# Nanobody variants against a DUF4240 domain-containing protein

The target is a DUF4240 domain-containing protein from Gammaproteobacteria: MKDPWNPINEELREWAFDADALWPTQDFDLAVGELYLSEIILELASDDSCPKQRFFVRCAYLIVGDAVRTDYKTESKDDVEVFLEKAEKTGNTFLLKFVEHSKDLIQKPSKFDYDQWCDGGLANAQFKS

The starting nanobody, numbered sequentially along its chain: ELQLVESGGGLVQAGGSLTVSCAASGSILRITFMGWSRQAPGKERELVAEITRRGSTNYADTVKGRFTISRDNAKNTLYLQMNSLKPEDTAMYYCAANTFTSTSGNEYDYWGQGTQVTVSG

Predicted starting complex, target first:
């Protein structure tokens, strides 16, 4: 991966399907969790065969969490709603739960907490056995 | 930790131009938006300009059309280009950042030490 802080779609896809790949950098989920990467994020998060599916589900949570906590300073409300519609249309179980959690956060944005939302909370709870 | 260091302040004549810079280092991927605030003696700190990670900008009415905020992602440096400077622009200029891990999404978590801009005339 040439620049882990500004990844491109093909680099992400290659990395996602290389189960032995090293992490490109610290906080890589924050580098990827950007709305302009929404199409590749949803592609990989909705692919149950993807070895790093959990990571891309987490990136989807990061996009919505950042937008809602900043009162849509970083991403517009309309763009977030379109992202949620696209995520819902995948029909993927993890993304359907992500959409449900996101709708709850949007109704009560003051409840945002990074650890509960992303880092061991709702995003990770879906992948516990 | 995220660190912010300003530079480029100085003395300039009214009507002149100056660029101040802010170098960011450390946990820079956590930055969601950055900005410049200023504080003149005896006044409250005021937001001058801000820029999101994606490049959306916002300016105080008192500086619109004269000041330009920009970011160089390759150097992790924030700039404020100040043109048509007035004595009223004299202040300490502070670089600031909001990070994703903050519990408050509308406040700046990290601040630099400031760089003095003095406009004479």
């Amino acid at each position: 991966m040439k620049d882990p802080w500004n990844p491109i779609n093909e680099e992400l896809r290659e990395w996602a399907f290389d189960a032995d790949a090293l992490w490109p950098t610290q906080d890589f989920d924050l580098a990827v969790g950007e709305l302009y990467l929404s199409e590749i994020i949803l592609e990989l998060a909705s692919d149950d065969s993807c070895p790093k599916q959990r990571f891309f589900v987490r990136c989807a949570y990061l996009i919505v969490g950042d937008a809602v906590r900043t009162d849509y300073k970083t991403e517009s409300k309309d763009d977030v709603e379109v992202f949620l519609e696209k995520a819902e249309k995948t029909g993927n179980t993890f993304l359907l739960k992500f959409v449900e959690h996101s709708k709850d956060l949007i109704q009560k944005p003051s409840k945002f907490d990074y650890d509960q939302w992303c880092d061991g909370g709702l995003a990770n709870a879906q992948f516990k056995s | 930790e995220l660190q912010l260091v300003e530079s480029g302040g100085g003395l300039v004549q009214a009507g002149g131009s100056l660029t101040v810079s802010c170098a960011a280092s450390g946990s820079i991927l956590r930055i969601t938006f950055m900005g410049w605030s200023r504080q003149a003696p005896g006044k409250e700190r005021e937001l001058v300009a801000e820029i999101t990670r994606r490049g959306s900008t916002n300016y105080a009415d008192t500086v619109k059309g004269r000041f330009t905020i920009s970011r160089d992602n390759a150097k992790n440096t924030l700039y404020l280009q100040m043109n048509s400077l007035k004595p009223e622009d004299t202040a300490m200029y502070y670089c600031a950042a909001n990070t994703f891990t903050s519990t408050s999404g509308n406040e700046y978590d990290y601040w630099g030490q400031g760089t003095q801009v003095t406009v004479s005339g």

All structures and binding effects here are computed rather than measured, and may be mistaken.

## CDR1, CDR2 and the target's Asp27 and Glu34

Does binding rise when the starting design, our reference, takes L29V, R53I and R54K? No, it is predicted to fall. In the reference, Leu29 rests against the target's Trp5 and Asp27, and Arg54 against its Tyr36. Arg53 forms a salt bridge with target Glu34 and a hydrogen bond to the backbone of target Leu30. Isoleucine can do neither, but the variant cannot be placed reliably, and no single mutation can be blamed.

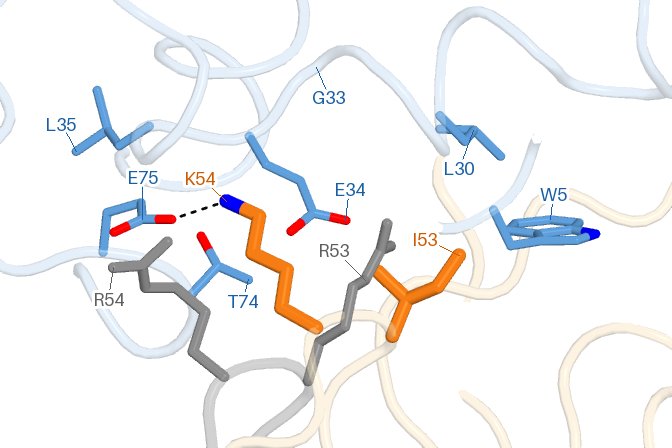
R53I and R54K near target Leu30, Glu34 and Glu75, with old side chains gray, new ones orange and target residues blue. Each close-up shows one of several predicted models, with close polar atoms joined by dashes; the text goes by what most predictions agree on, which may be fewer bonds.

Is the L29F variant worse at binding than the reference? No, it is predicted to be about equivalent. Phe29 gives up leucine's contact with target Trp5 and only grazes the target's Gln26, Asp27 and Leu30. New contacts may compensate: Arg54 hydrogen-bonds to target Asn6, and Asn106 meets target Thr70. We keep leucine.

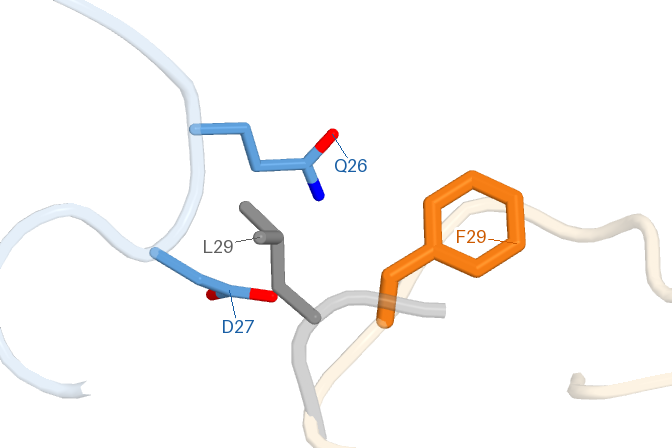
L29F beside target Gln26 and Asp27, with the old binder laid onto the new pose.

Can you tell whether R53S loses or gains affinity? It loses predicted affinity. No dependable pose emerges, but this step isolates the position. Serine is short and neutral, so losing arginine's reach to target Glu34 and the Leu30 backbone is a likely cause.

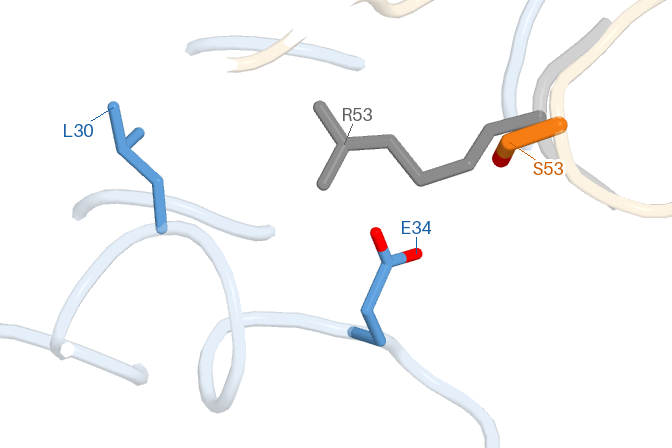
R53S near target Leu30 and Glu34, with the variant laid onto the earlier design's pose.

## CDR3 and the surface around target Arg69

Does binding rise after L29F with T99V? No, modelled binding falls. The reference's Thr99 hydrogen-bonds to target Arg69 through its backbone, while the variant's placement is uncertain. Since L29F alone is neutral, suspicion falls on valine or on the pairing. Valine has the same backbone groups, however, so that bond offers no simple explanation.

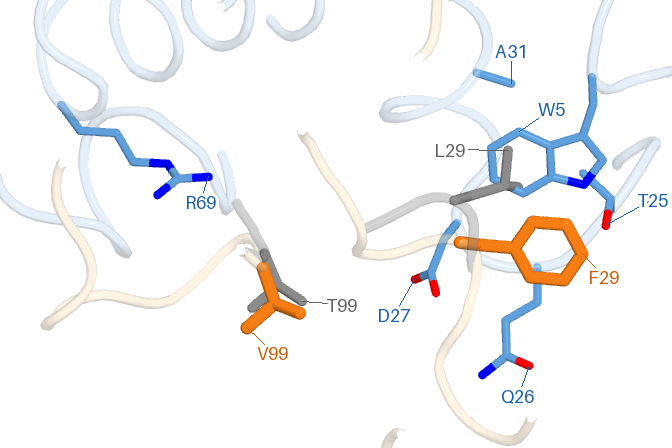
L29F and T99V, with target Trp5, Asp27 and Arg69.

Is a variant with F33Y, R53H and F100I worse than the reference? No, it is predicted to be better. Tyr33 keeps phenylalanine's contact with target Lys73, while His53 loses the salt bridge and merely brushes the target's Leu30 and Asp66. Phe100 lies against the target's Leu30, Leu62, Gly65, Asp66, Phe112 and Tyr114, whereas the smaller Ile100 meets its Asp66, Arg69 and Tyr114.

Elsewhere, Arg30 gains a salt bridge to target Asp29, and the binder's Leu29 draws away from target Trp5 and Asp27. Perhaps isoleucine lets the loops settle differently, but we cannot divide the credit. All three mutations enter the reference.

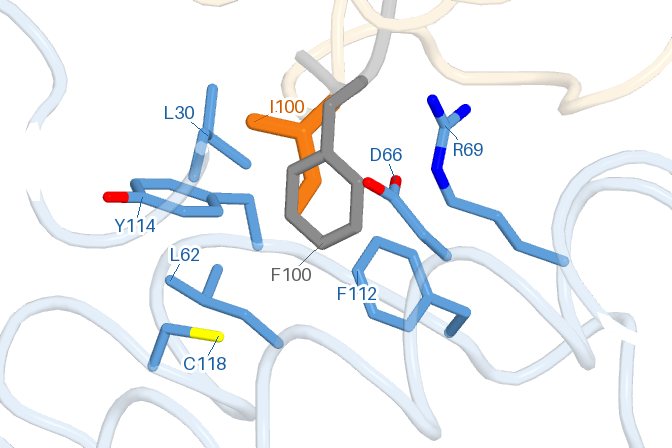
F100I among target Leu30, Asp66, Arg69, Phe112 and Tyr114.

Would you say G105N loses or gains affinity? It loses a great deal in the prediction. Gly105 lightly touches the target's Arg69 and Thr70, and asparagine leaves no convincing pose. Glycine takes little room and allows unusual backbone angles, either of which this loop may need.

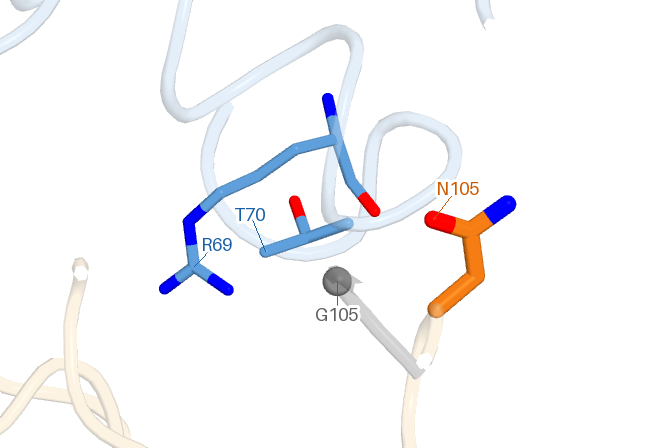
G105N beside target Arg69 and Thr70.

Does binding rise with I100N and S104E? No, computed binding falls sharply. The complex is too uncertain to read, so consider the reference: Ser104 only skims target Arg69, while Ile100 sits against that residue, Asp66 and Tyr114. A polar amide probably suits this partly hydrophobic site poorly, although the added glutamate could also contribute.

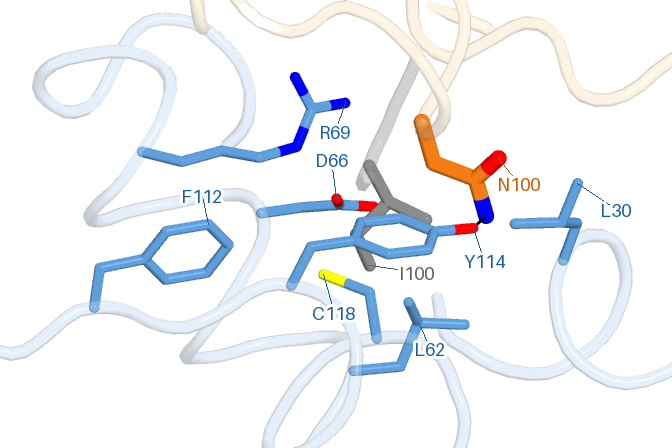
I100N among target Leu30, Asp66, Arg69 and Tyr114.

Is the variant with L29Y, T52W and G105Y a worse binder? Yes, it is predicted to be far worse. In the reference, Thr52 leans on target Lys73, Leu29 grazes target Gln26 and Asp27, and Gly105 lies by target Arg69 and Thr70. Each becomes a bulky aromatic, so crowding is plausible, though we have no trustworthy structure to check. Losing Gly105 may again matter.

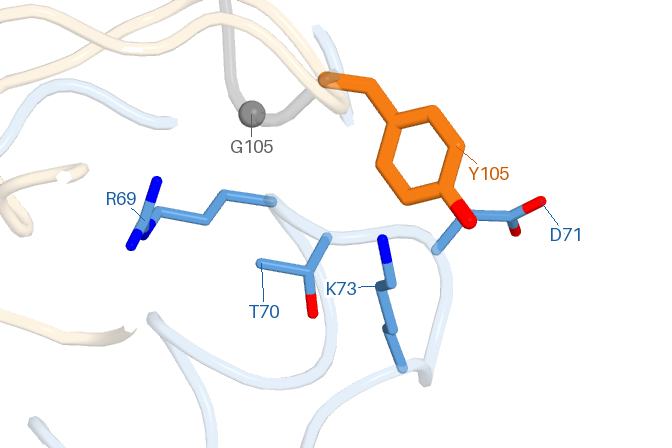
G105Y near target Arg69, Thr70, Asp71 and Lys73.

## The target's acidic side chains

Do T32S and N106R together lose or gain affinity? They gain predicted affinity. Thr32 touches target Asp66 and hydrogen-bonds to target Arg69, whereas Ser32 hydrogen-bonds to that aspartate. Asn106 hardly reaches the target's Arg69, Thr70 and Asp71, but the longer, positive Arg106 lies against Asp71 and forms a salt bridge with it. Either mutation could supply the gain, and both join the reference.

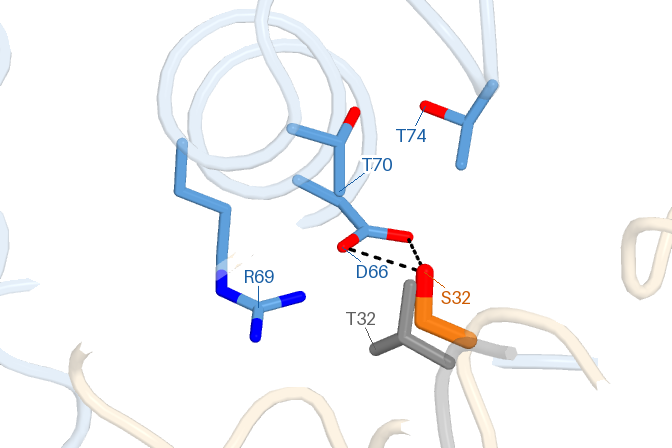
T32S beside target Asp66, Arg69 and Thr70.

Does binding rise after H53S? No, it is expected to fall. In the current reference, His53 rests against target Glu34 and hydrogen-bonds to it. Serine scarcely reaches that glutamate, and a new contact between Arg30 and target Tyr114 apparently does not compensate. Once more, serine seems too short here.

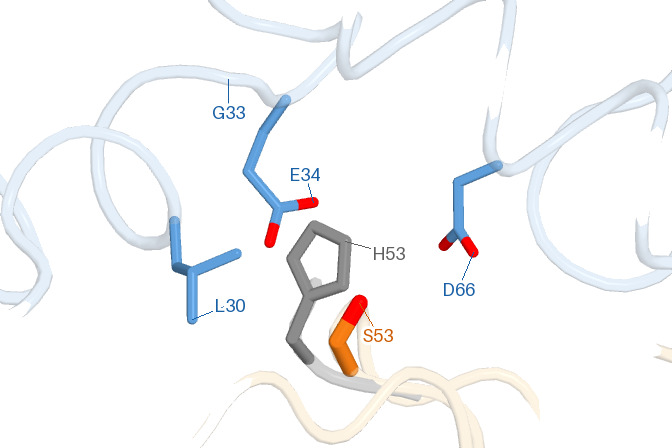
H53S near target Leu30, Glu34 and Asp66.

Is the variant with I28N, R54K and T99W worse than the reference? Yes, its modelled binding is weaker. Asn28 loses isoleucine's faint contact with target Gln26. Lys54 keeps the salt bridge that Arg54 now makes to target Glu75, but not its contact with target Glu34. Trp99 preserves the backbone bond to target Arg69, while Ile100 slips off that residue.

Meanwhile, Arg30 gains a salt bridge to target Glu34 and hydrogen bonds to the target backbone at Leu30 and Gly33. Added bonds, then, do not guarantee a better prediction.

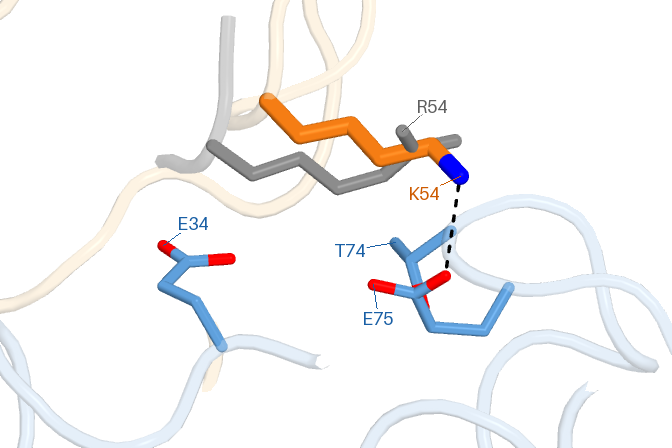
R54K beside target Glu34, Thr74 and Glu75.

## Around target Lys73, Glu34 and Tyr114

Can you tell whether E50I with T101S loses or gains affinity? The predicted loss is large. Isoleucine cannot replace Glu50's salt bridge to target Lys73, and serine lacks a methyl group that Thr101 may use against target Tyr114. Either could matter, and the variant has no reliable pose to inspect.

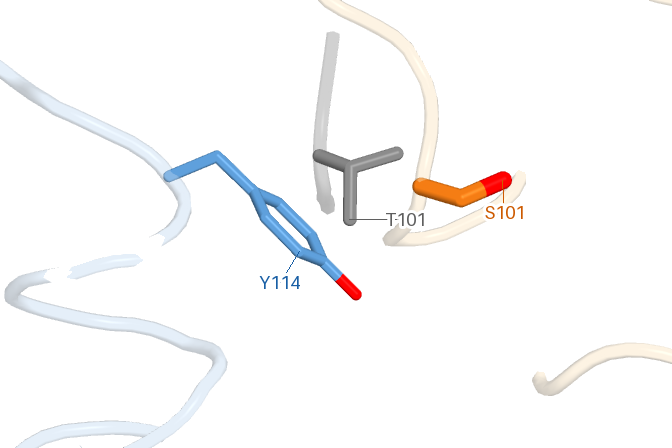
T101S beside target Tyr114.

Does binding rise with Y33T and H53Y? No, it drops steeply in the prediction. The mutations remove the Tyr33 ring that lies on target Thr70 and Lys73, and put a larger ring where His53 bonds to target Glu34. Lost packing and crowding are both plausible, but the variant's position is unresolved.

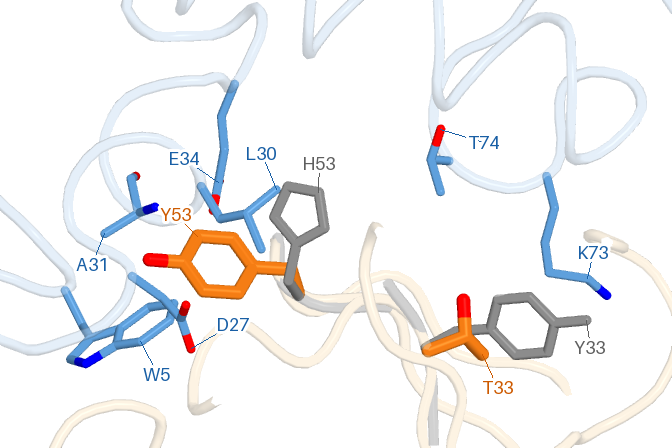
Y33T and H53Y near target Glu34 and Lys73, with the variant laid onto the earlier design's pose.

Is the variant with S27K and Y33W a worse binder? Yes, it is computed to be much worse. Ser27 makes a backbone hydrogen bond to target Gln26, while Lys27 finds no lasting partner. Trp33 still meets target Thr70 and Lys73, as tyrosine does. The lost bond or the larger ring may be responsible, though the contacts hardly explain so large a drop.

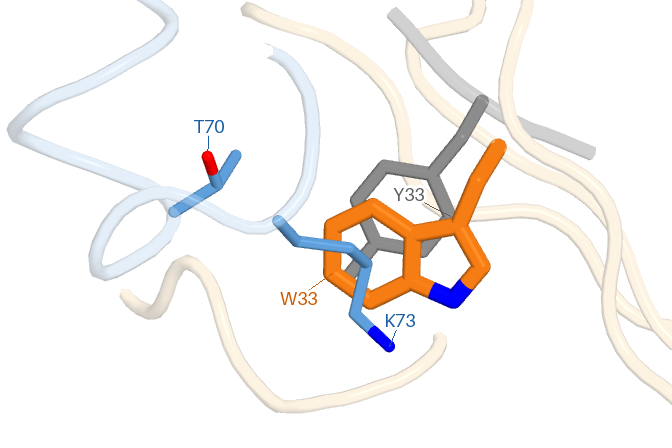
Y33W beside target Thr70 and Lys73.

Would you expect H53R to lose or gain affinity? It gains predicted affinity and is carried forward. Arginine replaces histidine's hydrogen bond to target Glu34 with a salt bridge. Leu29 also picks up target Ala31, although Arg54 leaves target Glu34 and Ile100 leaves target Arg69. A long, positive side chain appears to suit this site, suggesting that the earlier step containing R53H succeeds despite that mutation.

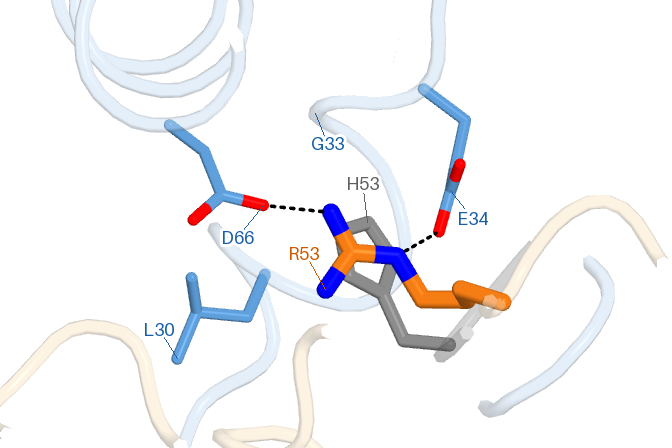
H53R near target Leu30, Gly33 and Glu34.

Does binding rise after T101L? No, it is predicted to fall a long way. Leucine touches target Tyr114 just as threonine does, so the contacts do not explain the result. Threonine's compact shape or its hydroxyl may help the loop sit properly, and we keep it.

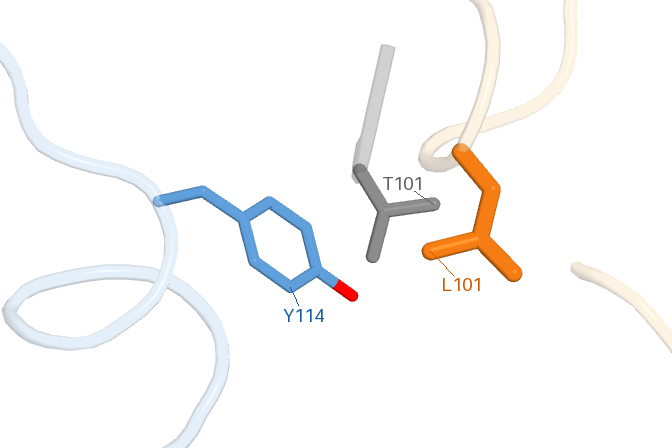
T101L beside target Tyr114.

## The whole interface

The best design in the series carries T32S, F33Y, F100I and N106R, with Arg53 as at the start. It is predicted to bind far better than the starting design, and its interface is modelled with confidence.

Its sequence: ELQLVESGGGLVQAGGSLTVSCAASGSILRISYMGWSRQAPGKERELVAEITRRGSTNYADTVKGRFTISRDNAKNTLYLQMNSLKPEDTAMYYCAANTITSTSGREYDYWGQGTQVTVSG

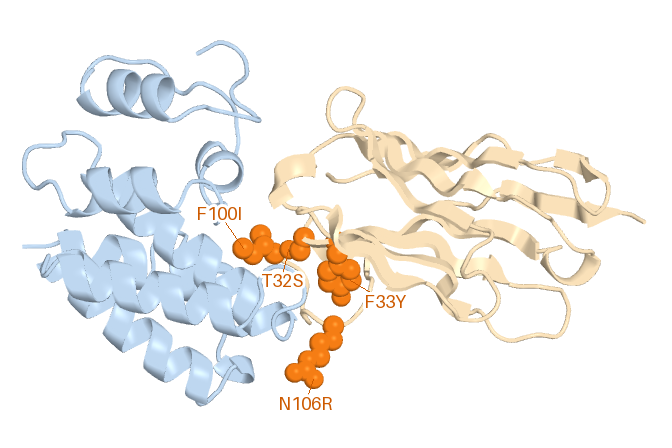
The final complex, with the target pale blue, the binder pale orange and side chains that differ from the start as orange spheres.

So what does this target want? The predictions favor complementary charges: the binder's Arg30, Arg53, Arg54 and Arg106 face the target's Asp27, Glu34, Glu75 and Asp71, respectively, while Glu50 pairs with target Lys73. Of these, only Arg53 is supported by single mutations.

They also favor a compact hydrophobic residue at binder position 100, against target Leu30, Asp66, Phe112 and Tyr114, with threonine beside it at 101. A small hydroxyl side chain at 32 bonds to target Asp66 and Arg69, and tyrosine at 33 covers target Thr70 and Lys73. The choices at 32, 33 and 100 are supported only in combinations. Asn98 and the Thr99 backbone hold target Arg69, while Ile28 and Leu29 cover target Trp5.

The predictions argue against serine at binder position 53, leucine at 101 and replacing Gly105. More tentatively, they discourage a polar residue at 100, removing the charge at 50, and exchanging Tyr33 for something much smaller or larger.